# Tuning a nanobody against a head-tail adaptor

The target was a head-tail adaptor, a type of protein that helps join a bacteriophage's head to its tail.

Target sequence: MSTFTILKYDKTGKRNSLGQIIHDFQESSTFDGWIDFLGGEESNAQNAITADSTHIIITFETSLEISISDRVRFKDRDYEVTYVDNPMELDDHLEIFLKAVG

Starting nanobody: EVQLVESGGGVVQPGRSLRLSCAASGFTLSNYFLHWVRQAPGKGLEWIGNIYLGGFIIYNPSLKSLVTISRDDSTNTLYLQMNSLRAEDTAIYYCARNAHDYDDGSGHHKTEYSWGKGTLVTVSS

Folding the sequences together gives this model.
Amino acid sequence: MSTFTILKYDKTGKRNSLGQIIHDFQESSTFDGWIDFLGGEESNAQNAITADSTHIIITFETSLEISISDRVRFKDRDYEVTYVDNPMELDDHLEIFLKAVG
Amino acid sequence: EVQLVESGGGVVQPGRSLRLSCAASGFTLSNYFLHWVRQAPGKGLEWIGNIYLGGFIIYNPSLKSLVTISRDDSTNTLYLQMNSLRAEDTAIYYCARNAHDYDDGSGHHKTEYSWGKGTLVTVSS
Repeated sequence: MSTFTILKYDKTGKRNSLGQIIHDFQESSTFDGWIDFLGGEESNAQNAITADSTHIIITFETSLEISISDRVRFKDRDYEVTYVDNPMELDDHLEIFLKAVG
Repeated sequence: EVQLVESGGGVVQPGRSLRLSCAASGFTLSNYFLHWVRQAPGKGLEWIGNIYLGGFIIYNPSLKSLVTISRDDSTNTLYLQMNSLRAEDTAIYYCARNAHDYDDGSGHHKTEYSWGKGTLVTVSS
């Protein structure tokens, strides 16, 4: 089980030389879960989400505020959130689909 | 045609073990997320656990010590081993296939589930 950091795009406490507030992805909160690699399978992805995603995180923190506008940081790598699923709408766990940034 | 057929249910005494099977046809199990769920009489669905594409398995924490999920790719069959059965484990047990999809052109997500008919497990003395 690993700990992950959510990055949210928001204003920083910094200003540029023109006095404008700088916006960037910033660490927000953490959550616990398990990460697995999706790219070890054959090229026969069953749908667009799995074709565009490299990793999945499974978490029991079902009240987590995370969306496709957010990123996840793990082991000094950033991932874009491509999809968040609540399987069967049962609220027992979340599946968070990720694509590695760059 | 996608089909999931559960089997192995029946009447068992408390404390005994039981292995359920889910035979799949029309698709390859290792290409999909697969779930075991159950529904006790008069209750909602309870999630048991999932197996993911690479064989990674995650369980409902309240059931983790009592169940084991496995998959035999050569027979295209998913299994649920249950141990130390109790009266509260009486339920219809289902396997389900979860296929994730984007809606074309809009990024709108769809989730499609294929369900088996279920197999009844009755734990009674």

The site on the target centred on strands bearing hydrophobic side chains (Trp34, Ile56, Ile58, Tyr83, Phe97) among acidic ones (Asp36, Asp85, Glu95). Helical residues Ala48, Ile49 and Asp52 and loop residues such as Phe60 and Met88 extended it.

The structures and binding effects described here were all computed rather than measured. Numbering runs sequentially along each chain, without an antibody scheme; CDR1, CDR2 and CDR3 are the nanobody's binding loops. Each mutant was compared with its parent, the best design up to that point.

## 1. Y52K, Y59A and Y113R

Three binder tyrosines were replaced. Tyr52 in CDR2 lay against target Ile56 and Ile58 and hydrogen-bonded to Glu95, Tyr59 grazed target Phe60, and Tyr113 in CDR3 held target Met88 through packing and a hydrogen bond to its backbone.

Predicted binding was far weaker, and the starting design was kept. The mutant could not be placed reliably, so lost aromatic packing was only a plausible explanation.

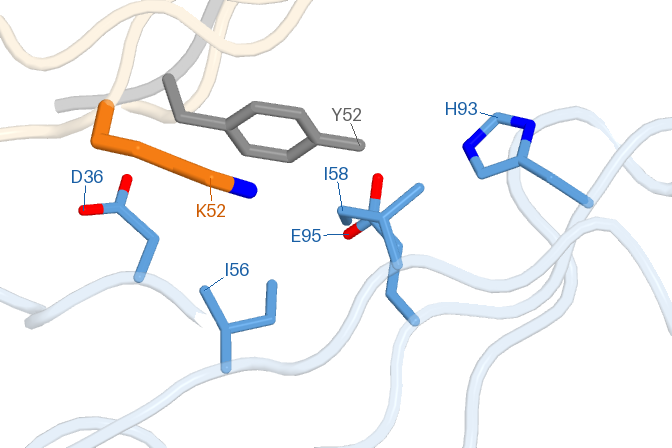
Y52K near target Ile56, Ile58 and Glu95, with the old side chain gray, the new one orange and target residues blue. In every panel, a dashed line is a polar contact in that particular model; some don't hold up in repeat predictions, and the text doesn't count them.

## 2. N98P

Binder Asn98, in CDR3, only brushed target Asp85 and Glu95. With proline there, predicted affinity was about the same, and the parent stayed.

Proline made no lasting contact, but the pose shifted. Binder Asp101 reached target Ile49 and binder His109 made a backbone hydrogen bond to target Tyr83, perhaps offsetting packing lost at target Glu95 and Phe97.

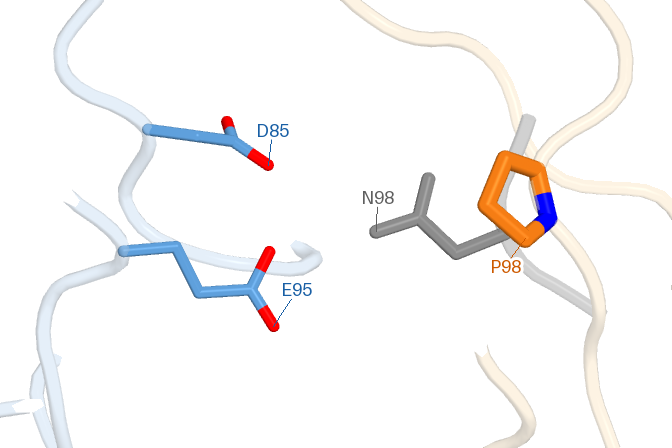
N98P beside target Asp85 and Glu95.

## 3. Y52A

This change removed binder Tyr52's ring, which rested on target Ile56 and Ile58, and its hydrogen bond to target Glu95.

The mutant was expected to be a weaker binder. Although its pose was uncertain, the change stood alone, suggesting that the ring, its hydroxyl or both mattered.

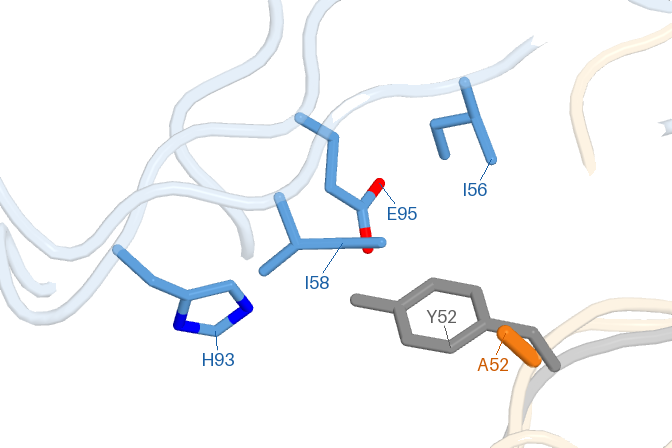
Y52A laid onto the parent's pose, with target Ile56, Ile58 and Glu95.

## 4. Y59L, H100R and Y113I

Binder His100, in CDR3, touched target Ile49, Asp85 and Phe97 and made a backbone hydrogen bond to Asn47. The two tyrosines met target Phe60, faintly, and Met88.

Predicted affinity was lower. Arg100 formed salt bridges with target Asp85 and Glu95, while Ile113 still touched Met88 but lacked the hydrogen bond. Burying charges strips away their water, and the bridges may not have repaid both that cost and the lost bond.

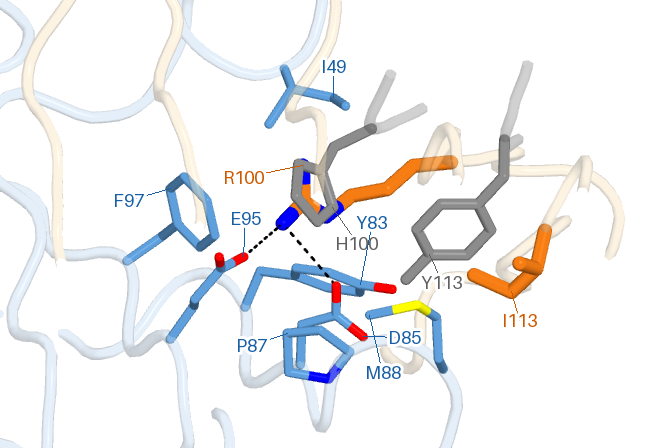
H100R and Y113I with target Asp85, Met88 and Glu95.

## 5. N31S, F33M, Y102T and Y113I

In the binder's CDR1, Asn31 touched target Gln46, and Phe33 covered target Ile56, Glu95 and Phe97. In CDR3, Tyr102 met target Ala48 and Ile49, and Tyr113 held Met88.

Much weaker binding was predicted, with no dependable pose. Removing three rings probably cost packing, but no single change could be blamed.

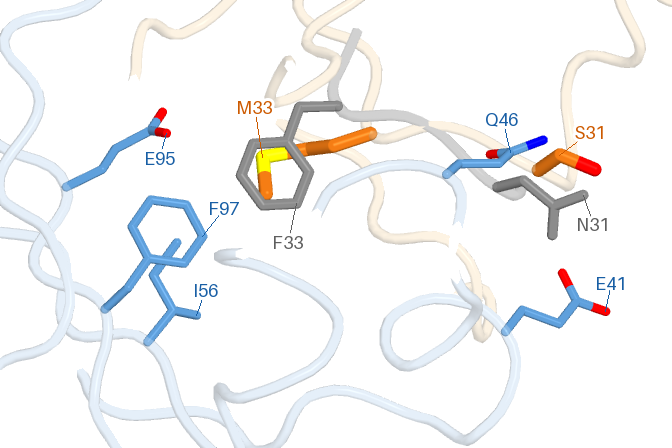
F33M and N31S with target Gln46, Ile56 and Phe97.

## 6. F56R, I58M and D101F

The binder's Phe56 and Ile58, in CDR2, both lay on target Trp34 and Ile58, also reaching target Asp36 and Phe60 respectively. Asp101 in CDR3 skimmed target Asn47 and Ile49.

Predicted binding was weaker. Arg56 traded its packing for a salt bridge to Asp36, and Met58 lost Phe60. These losses apparently outweighed Phe101's new contacts with target Ile49, Tyr83 and Phe97.

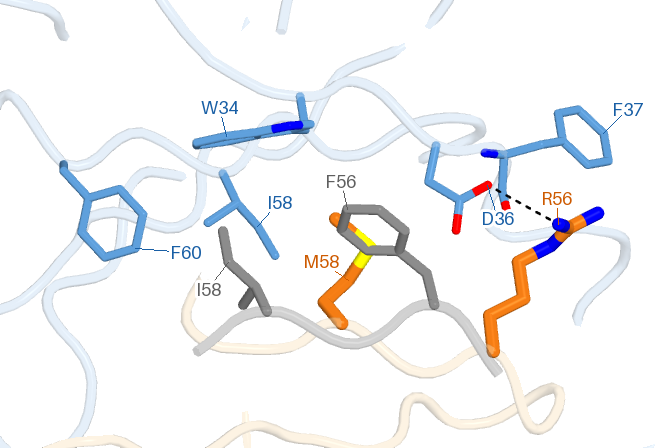
I58M and F56R with target Trp34, Asp36 and Phe60.

## 7. Y32N, I58S, D101H and Y102W

Binder Tyr32 touched target Gln46, and binder Ile58 sat on target Trp34, Ile58 and Phe60. In CDR3, Asp101 was barely engaged, while Tyr102 leaned on target Ala48 and Ile49.

This mutant had lower predicted affinity and no trustworthy pose. One possible cause was that a small, polar serine covered the hydrophobic patch poorly.

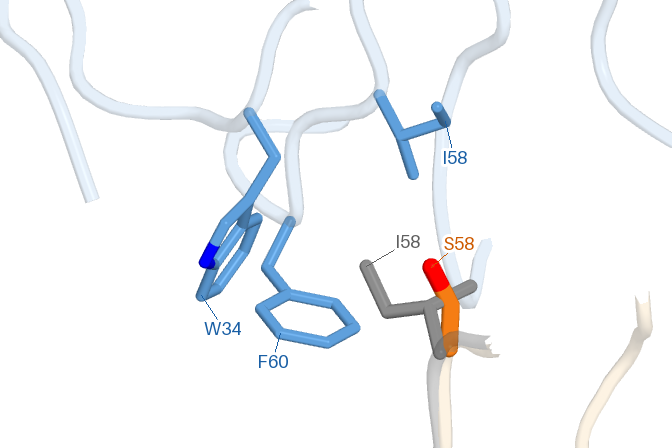
I58S laid onto the parent's pose, with target Trp34, Ile58 and Phe60.

## 8. Y102R

Arginine replaced binder Tyr102, which had rested against target Ala48 and Ile49. Predicted binding was essentially unchanged, so the change was not kept.

Arg102 formed a salt bridge with target Asp52, and binder His100 gained contact with target Tyr83. These seemed a roughly even exchange for the ring's packing.

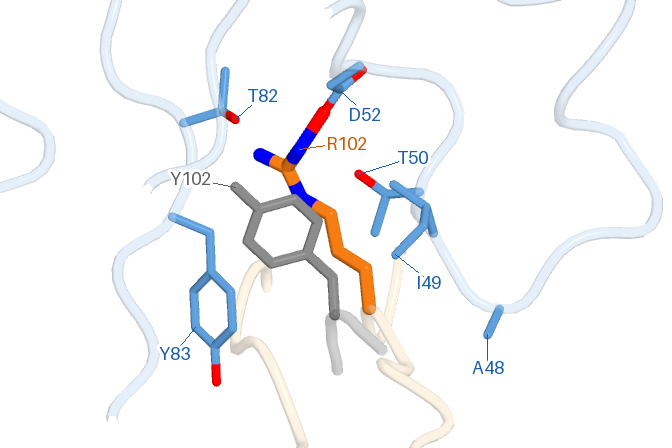
Y102R with target Ala48, Ile49 and Asp52.

## 9. G54H, H100T, Y102F and Y113W

Binder Gly54, in CDR2, had no stable partner. His100 met target Asn47, Ile49, Asp85 and Phe97, Tyr102 met target Ala48 and Ile49, and Tyr113 held Met88.

Predicted affinity stayed about level, and the starting design remained the parent. His54 reached target Phe37 and Gly39, Thr100 bonded backbone to backbone with Ala48, Phe102 moved onto target Thr82, Tyr83 and Phe97, and Trp113 covered target Pro87 and Met88. Phe102 may have filled in for the packing lost with His100.

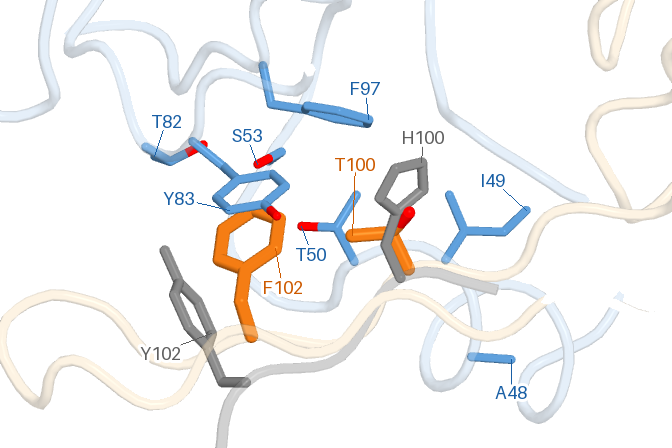
H100T and Y102F with target Ala48, Tyr83 and Phe97.

## 10. G54S

Binder Gly54, which lacked a steady contact, became serine. The mutant was expected to be a stronger binder and became the parent.

Ser54 hydrogen-bonded to target Asp36. A small hydroxyl donor suits a carboxylate, and here it probably added a bond without sacrificing packing.

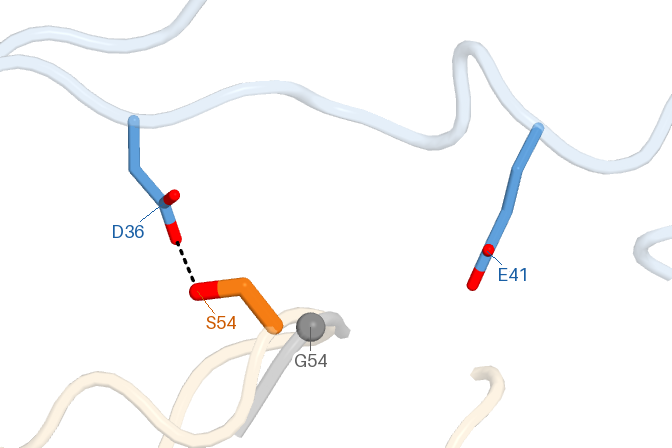
G54S with target Asp36 and Glu41.

## 11. H35F, H100W and H109W

In the new parent, His35 in CDR1 touched target Met88. In CDR3, His100 touched target Ile49, Asp85 and Phe97, and His109 touched target Tyr83.

Predicted affinity was higher, and all three changes were carried forward. Phe35 kept Met88, Trp100 lay on Ile49, Tyr83 and Phe97, and Trp109 spanned target Ala48, Ile49 and Tyr83. Binder Asn50 also gained a hydrogen bond to target Glu95. Broader hydrophobic coverage likely helped, though each change's share was unknown.

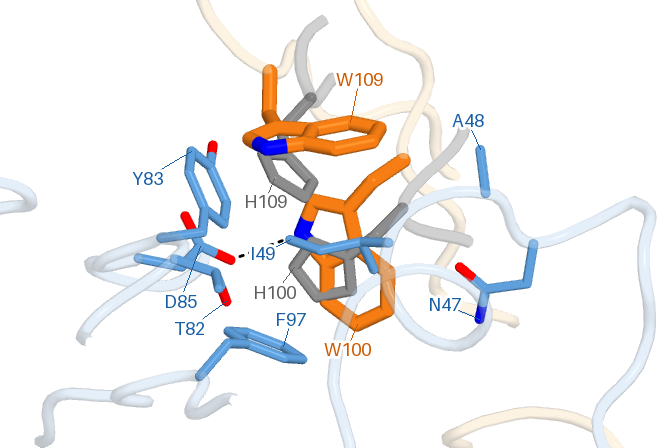
H100W and H109W with target Ile49, Tyr83 and Phe97.

## 12. N31L, I58Y and W109V

Binder Asn31 now touched target Asn44. The binder's Ile58 still sat on target Trp34, Ile58 and Phe60, and its Trp109 on target Ala48, Ile49 and Tyr83.

Predicted affinity was far lower, and no reliable pose emerged. Tyrosine may have crowded the first patch, or valine may have been too short to span the second.

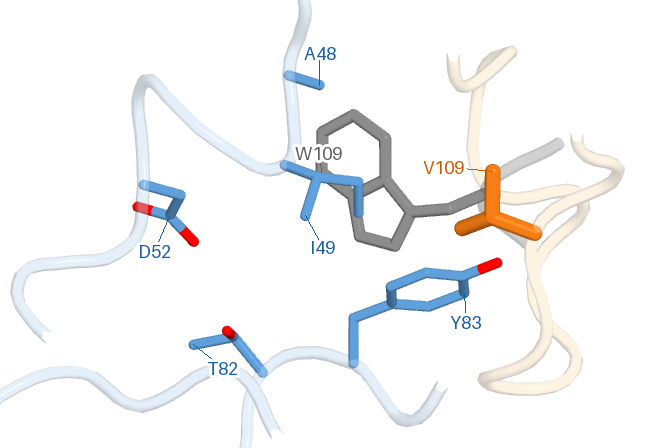
W109V with target Ala48, Ile49 and Tyr83.

## 13. S54G, W100H and W109H

These changes removed binder Ser54, bonded to target Asp36, and both tryptophans on target Ile49 and Tyr83. Only Phe35 still differed from the start.

Predicted binding was weaker. The Asp36 bond vanished and His109 reached only Tyr83, although His100 hydrogen-bonded to target Glu95. Phe35 alone evidently could not supply the accumulated gains.

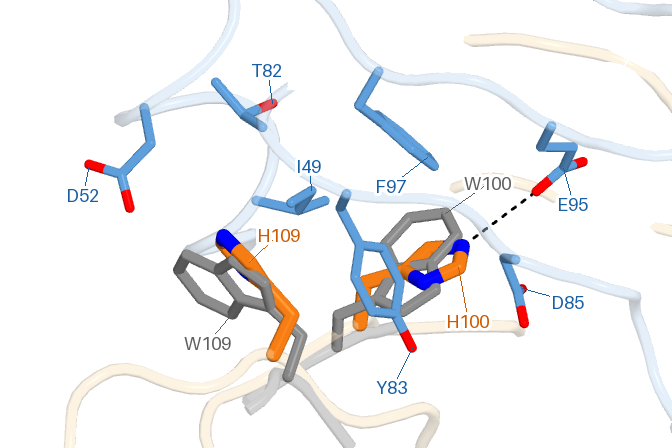
W100H and W109H with target Ile49, Tyr83 and Glu95.

## 14. F56M

Binder Phe56 rested on target Trp34 and Ile58. Methionine left predicted affinity much as it was, and the parent was retained.

Met56 touched target Trp34 and Asp36, suggesting that a flexible hydrophobic chain could stand in for the ring.

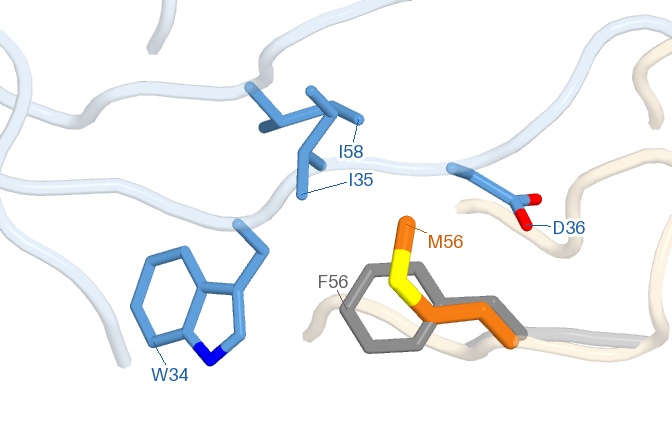
F56M with target Trp34, Asp36 and Ile58.

## 15. Y52R, S54M and I58D

All three changes fell in CDR2. Binder Tyr52 engaged target Ile56, Ile58 and Glu95, Ser54 bonded to target Asp36, and binder Ile58 covered the patch around target Trp34.

The mutant was expected to be a much weaker binder, and its placement was unresolved. Putting charges against hydrophobic surface probably hurt, as may losing the serine hydroxyl.

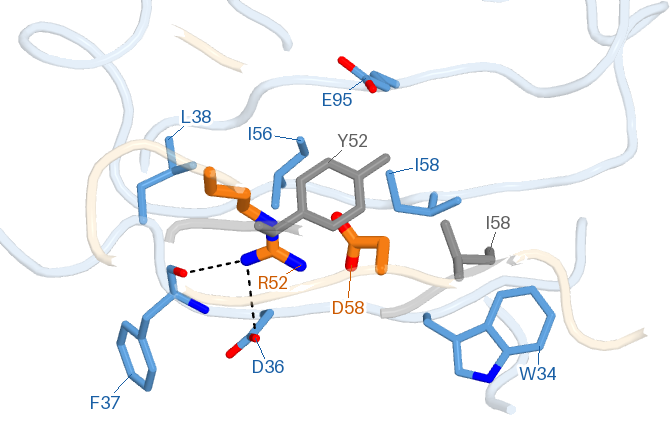
Y52R and I58D with target Trp34, Ile56, Ile58 and Glu95.

## 16. W100A

Binder Trp100, lying on target Ile49, Tyr83 and Phe97, was trimmed to alanine. Lower affinity was predicted.

Ala100 kept Ile49 and bonded backbone to backbone with target Ala48, but lost both aromatic partners. New hydrogen bonds from binder Thr111 and Tyr113 to target Tyr83 and Asp85, respectively, apparently could not replace the ring's packing.

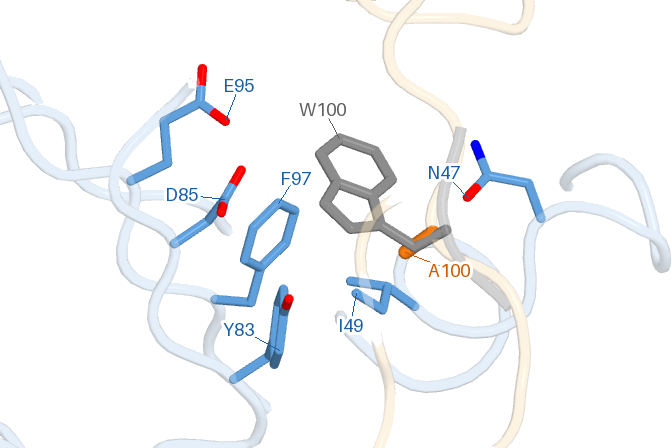
W100A with target Ile49, Tyr83 and Phe97.

## 17. Y32L, F33M, Y52Q and Y113F

Binder Tyr32, Tyr52 and Tyr113 hydrogen-bonded to target Gln46, Glu95 and the Met88 backbone, respectively. Binder Phe33 covered target Leu38, Ile56, Glu95 and Phe97.

Predicted binding was far weaker. Without a credible pose the cause remained open, though the mutant had given up three tyrosine hydroxyls and both rings over Ile56.

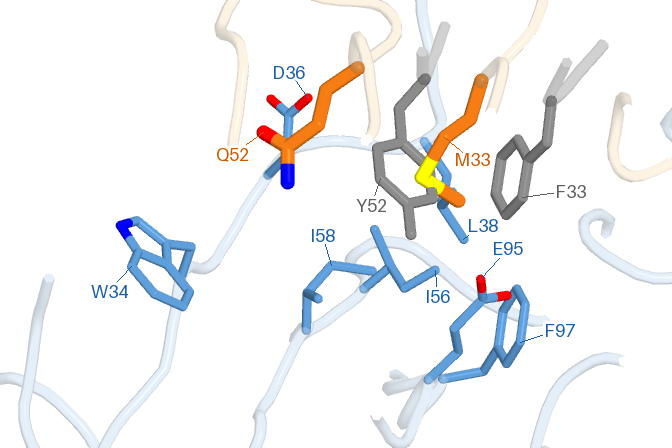
Y52Q and F33M with target Ile56, Glu95 and Phe97.

## 18. N31D, Y52F, W100Y and W109Y

Binder Asn31 touched target Asn44, Tyr52 bonded to target Glu95, and the two tryptophans shared target Ile49 and Tyr83.

Predicted affinity came out lower. Tyr100 and Tyr109 packed broadly and hydrogen-bonded to target Glu95 and Asp52, respectively. However, Phe52 lost the Glu95 bond, Asp31 made only glancing contact, and binder Asn50 lost its bond to target His93. With gains and losses mixed, the contacts did not clearly explain the result.

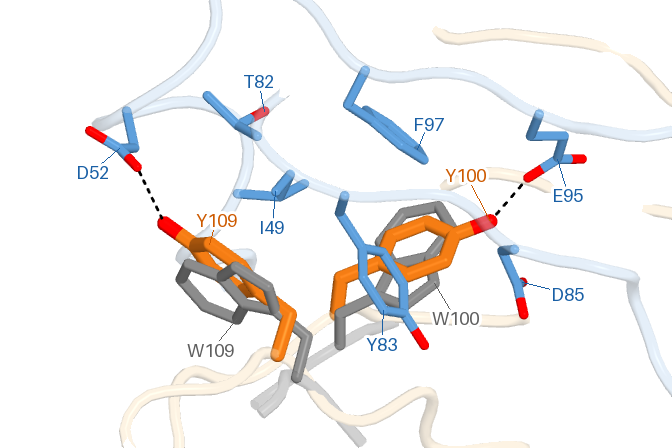
W100Y and W109Y with target Asp52, Tyr83 and Glu95.

## 19. F56M, A99N, W100H and D101Y

Binder Phe56 lay on target Trp34 and Ile58, and Trp100 on target Ile49, Tyr83 and Phe97. Its CDR3 neighbours Ala99 and Asp101 had no persistent target contact.

Predicted binding was stronger, and all four changes were kept. Met56 touched target Trp34 and Asp36, His100 retained tryptophan's partners, and Asn99 and Tyr101 found no steady ones. Elsewhere, binder Thr28 and Ser54 gained backbone hydrogen bonds to target Gln46 and Asp36, and binder Tyr32 reached target Asn47. The loops may have settled differently, but the changed residues' own contacts offered little explanation.

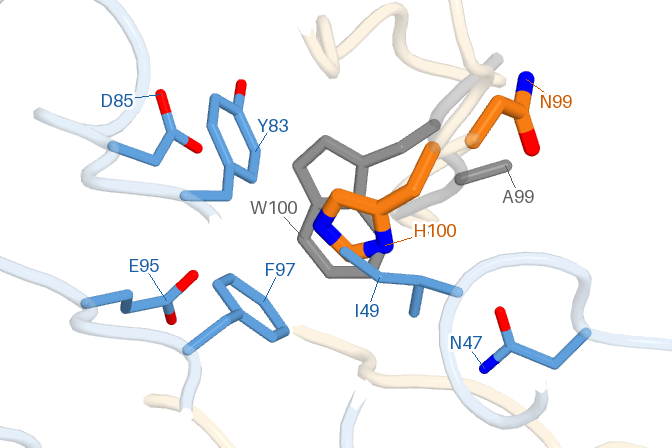
W100H and A99N with target Ile49, Tyr83 and Phe97.

## The final design

Mutant 19 was the best overall, with far higher predicted affinity than the start. It carried H35F, G54S, F56M, A99N, D101Y and H109W.

Final sequence: EVQLVESGGGVVQPGRSLRLSCAASGFTLSNYFLFWVRQAPGKGLEWIGNIYLSGMIIYNPSLKSLVTISRDDSTNTLYLQMNSLRAEDTAIYYCARNNHYYDDGSGHWKTEYSWGKGTLVTVSS

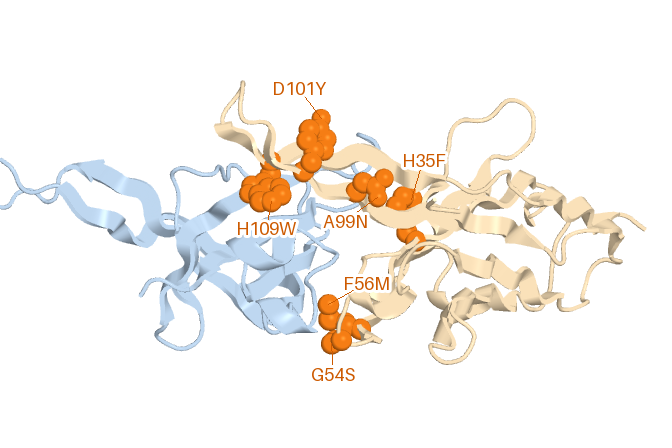
The final complex, with the target pale blue, the binder pale orange and side chains differing from the start as orange spheres.

## What this target wants from a binder

The predictions favored hydrophobic coverage combined with neutral hydrogen-bond donors for the target's acids. In CDR2, that meant Tyr52 over target Ile56, Ile58 and Glu95, Ser54 beside target Asp36, and phenylalanine or methionine at 56 against target Trp34. Binder Ile58 and Phe33 also seemed worth keeping, though neither was changed alone.

In CDR3, they favored a ring at 100, histidine or tryptophan, against target Ile49, Tyr83 and Phe97. Binder Trp109 extended that coverage, although its contribution was never isolated, and position 102 tolerated arginine. Binder Phe35, Tyr113 and the framework's Val37 and Trp115 surrounded target Met88, while framework Trp47 covered target Phe60 and His93.

The predictions disfavored cutting binder positions 52 or 100 down to alanine, and combinations that removed several contacting rings or put charges on hydrophobic patches. Despite the site's acidity, no mutant with a new salt bridge was expected to be a stronger binder.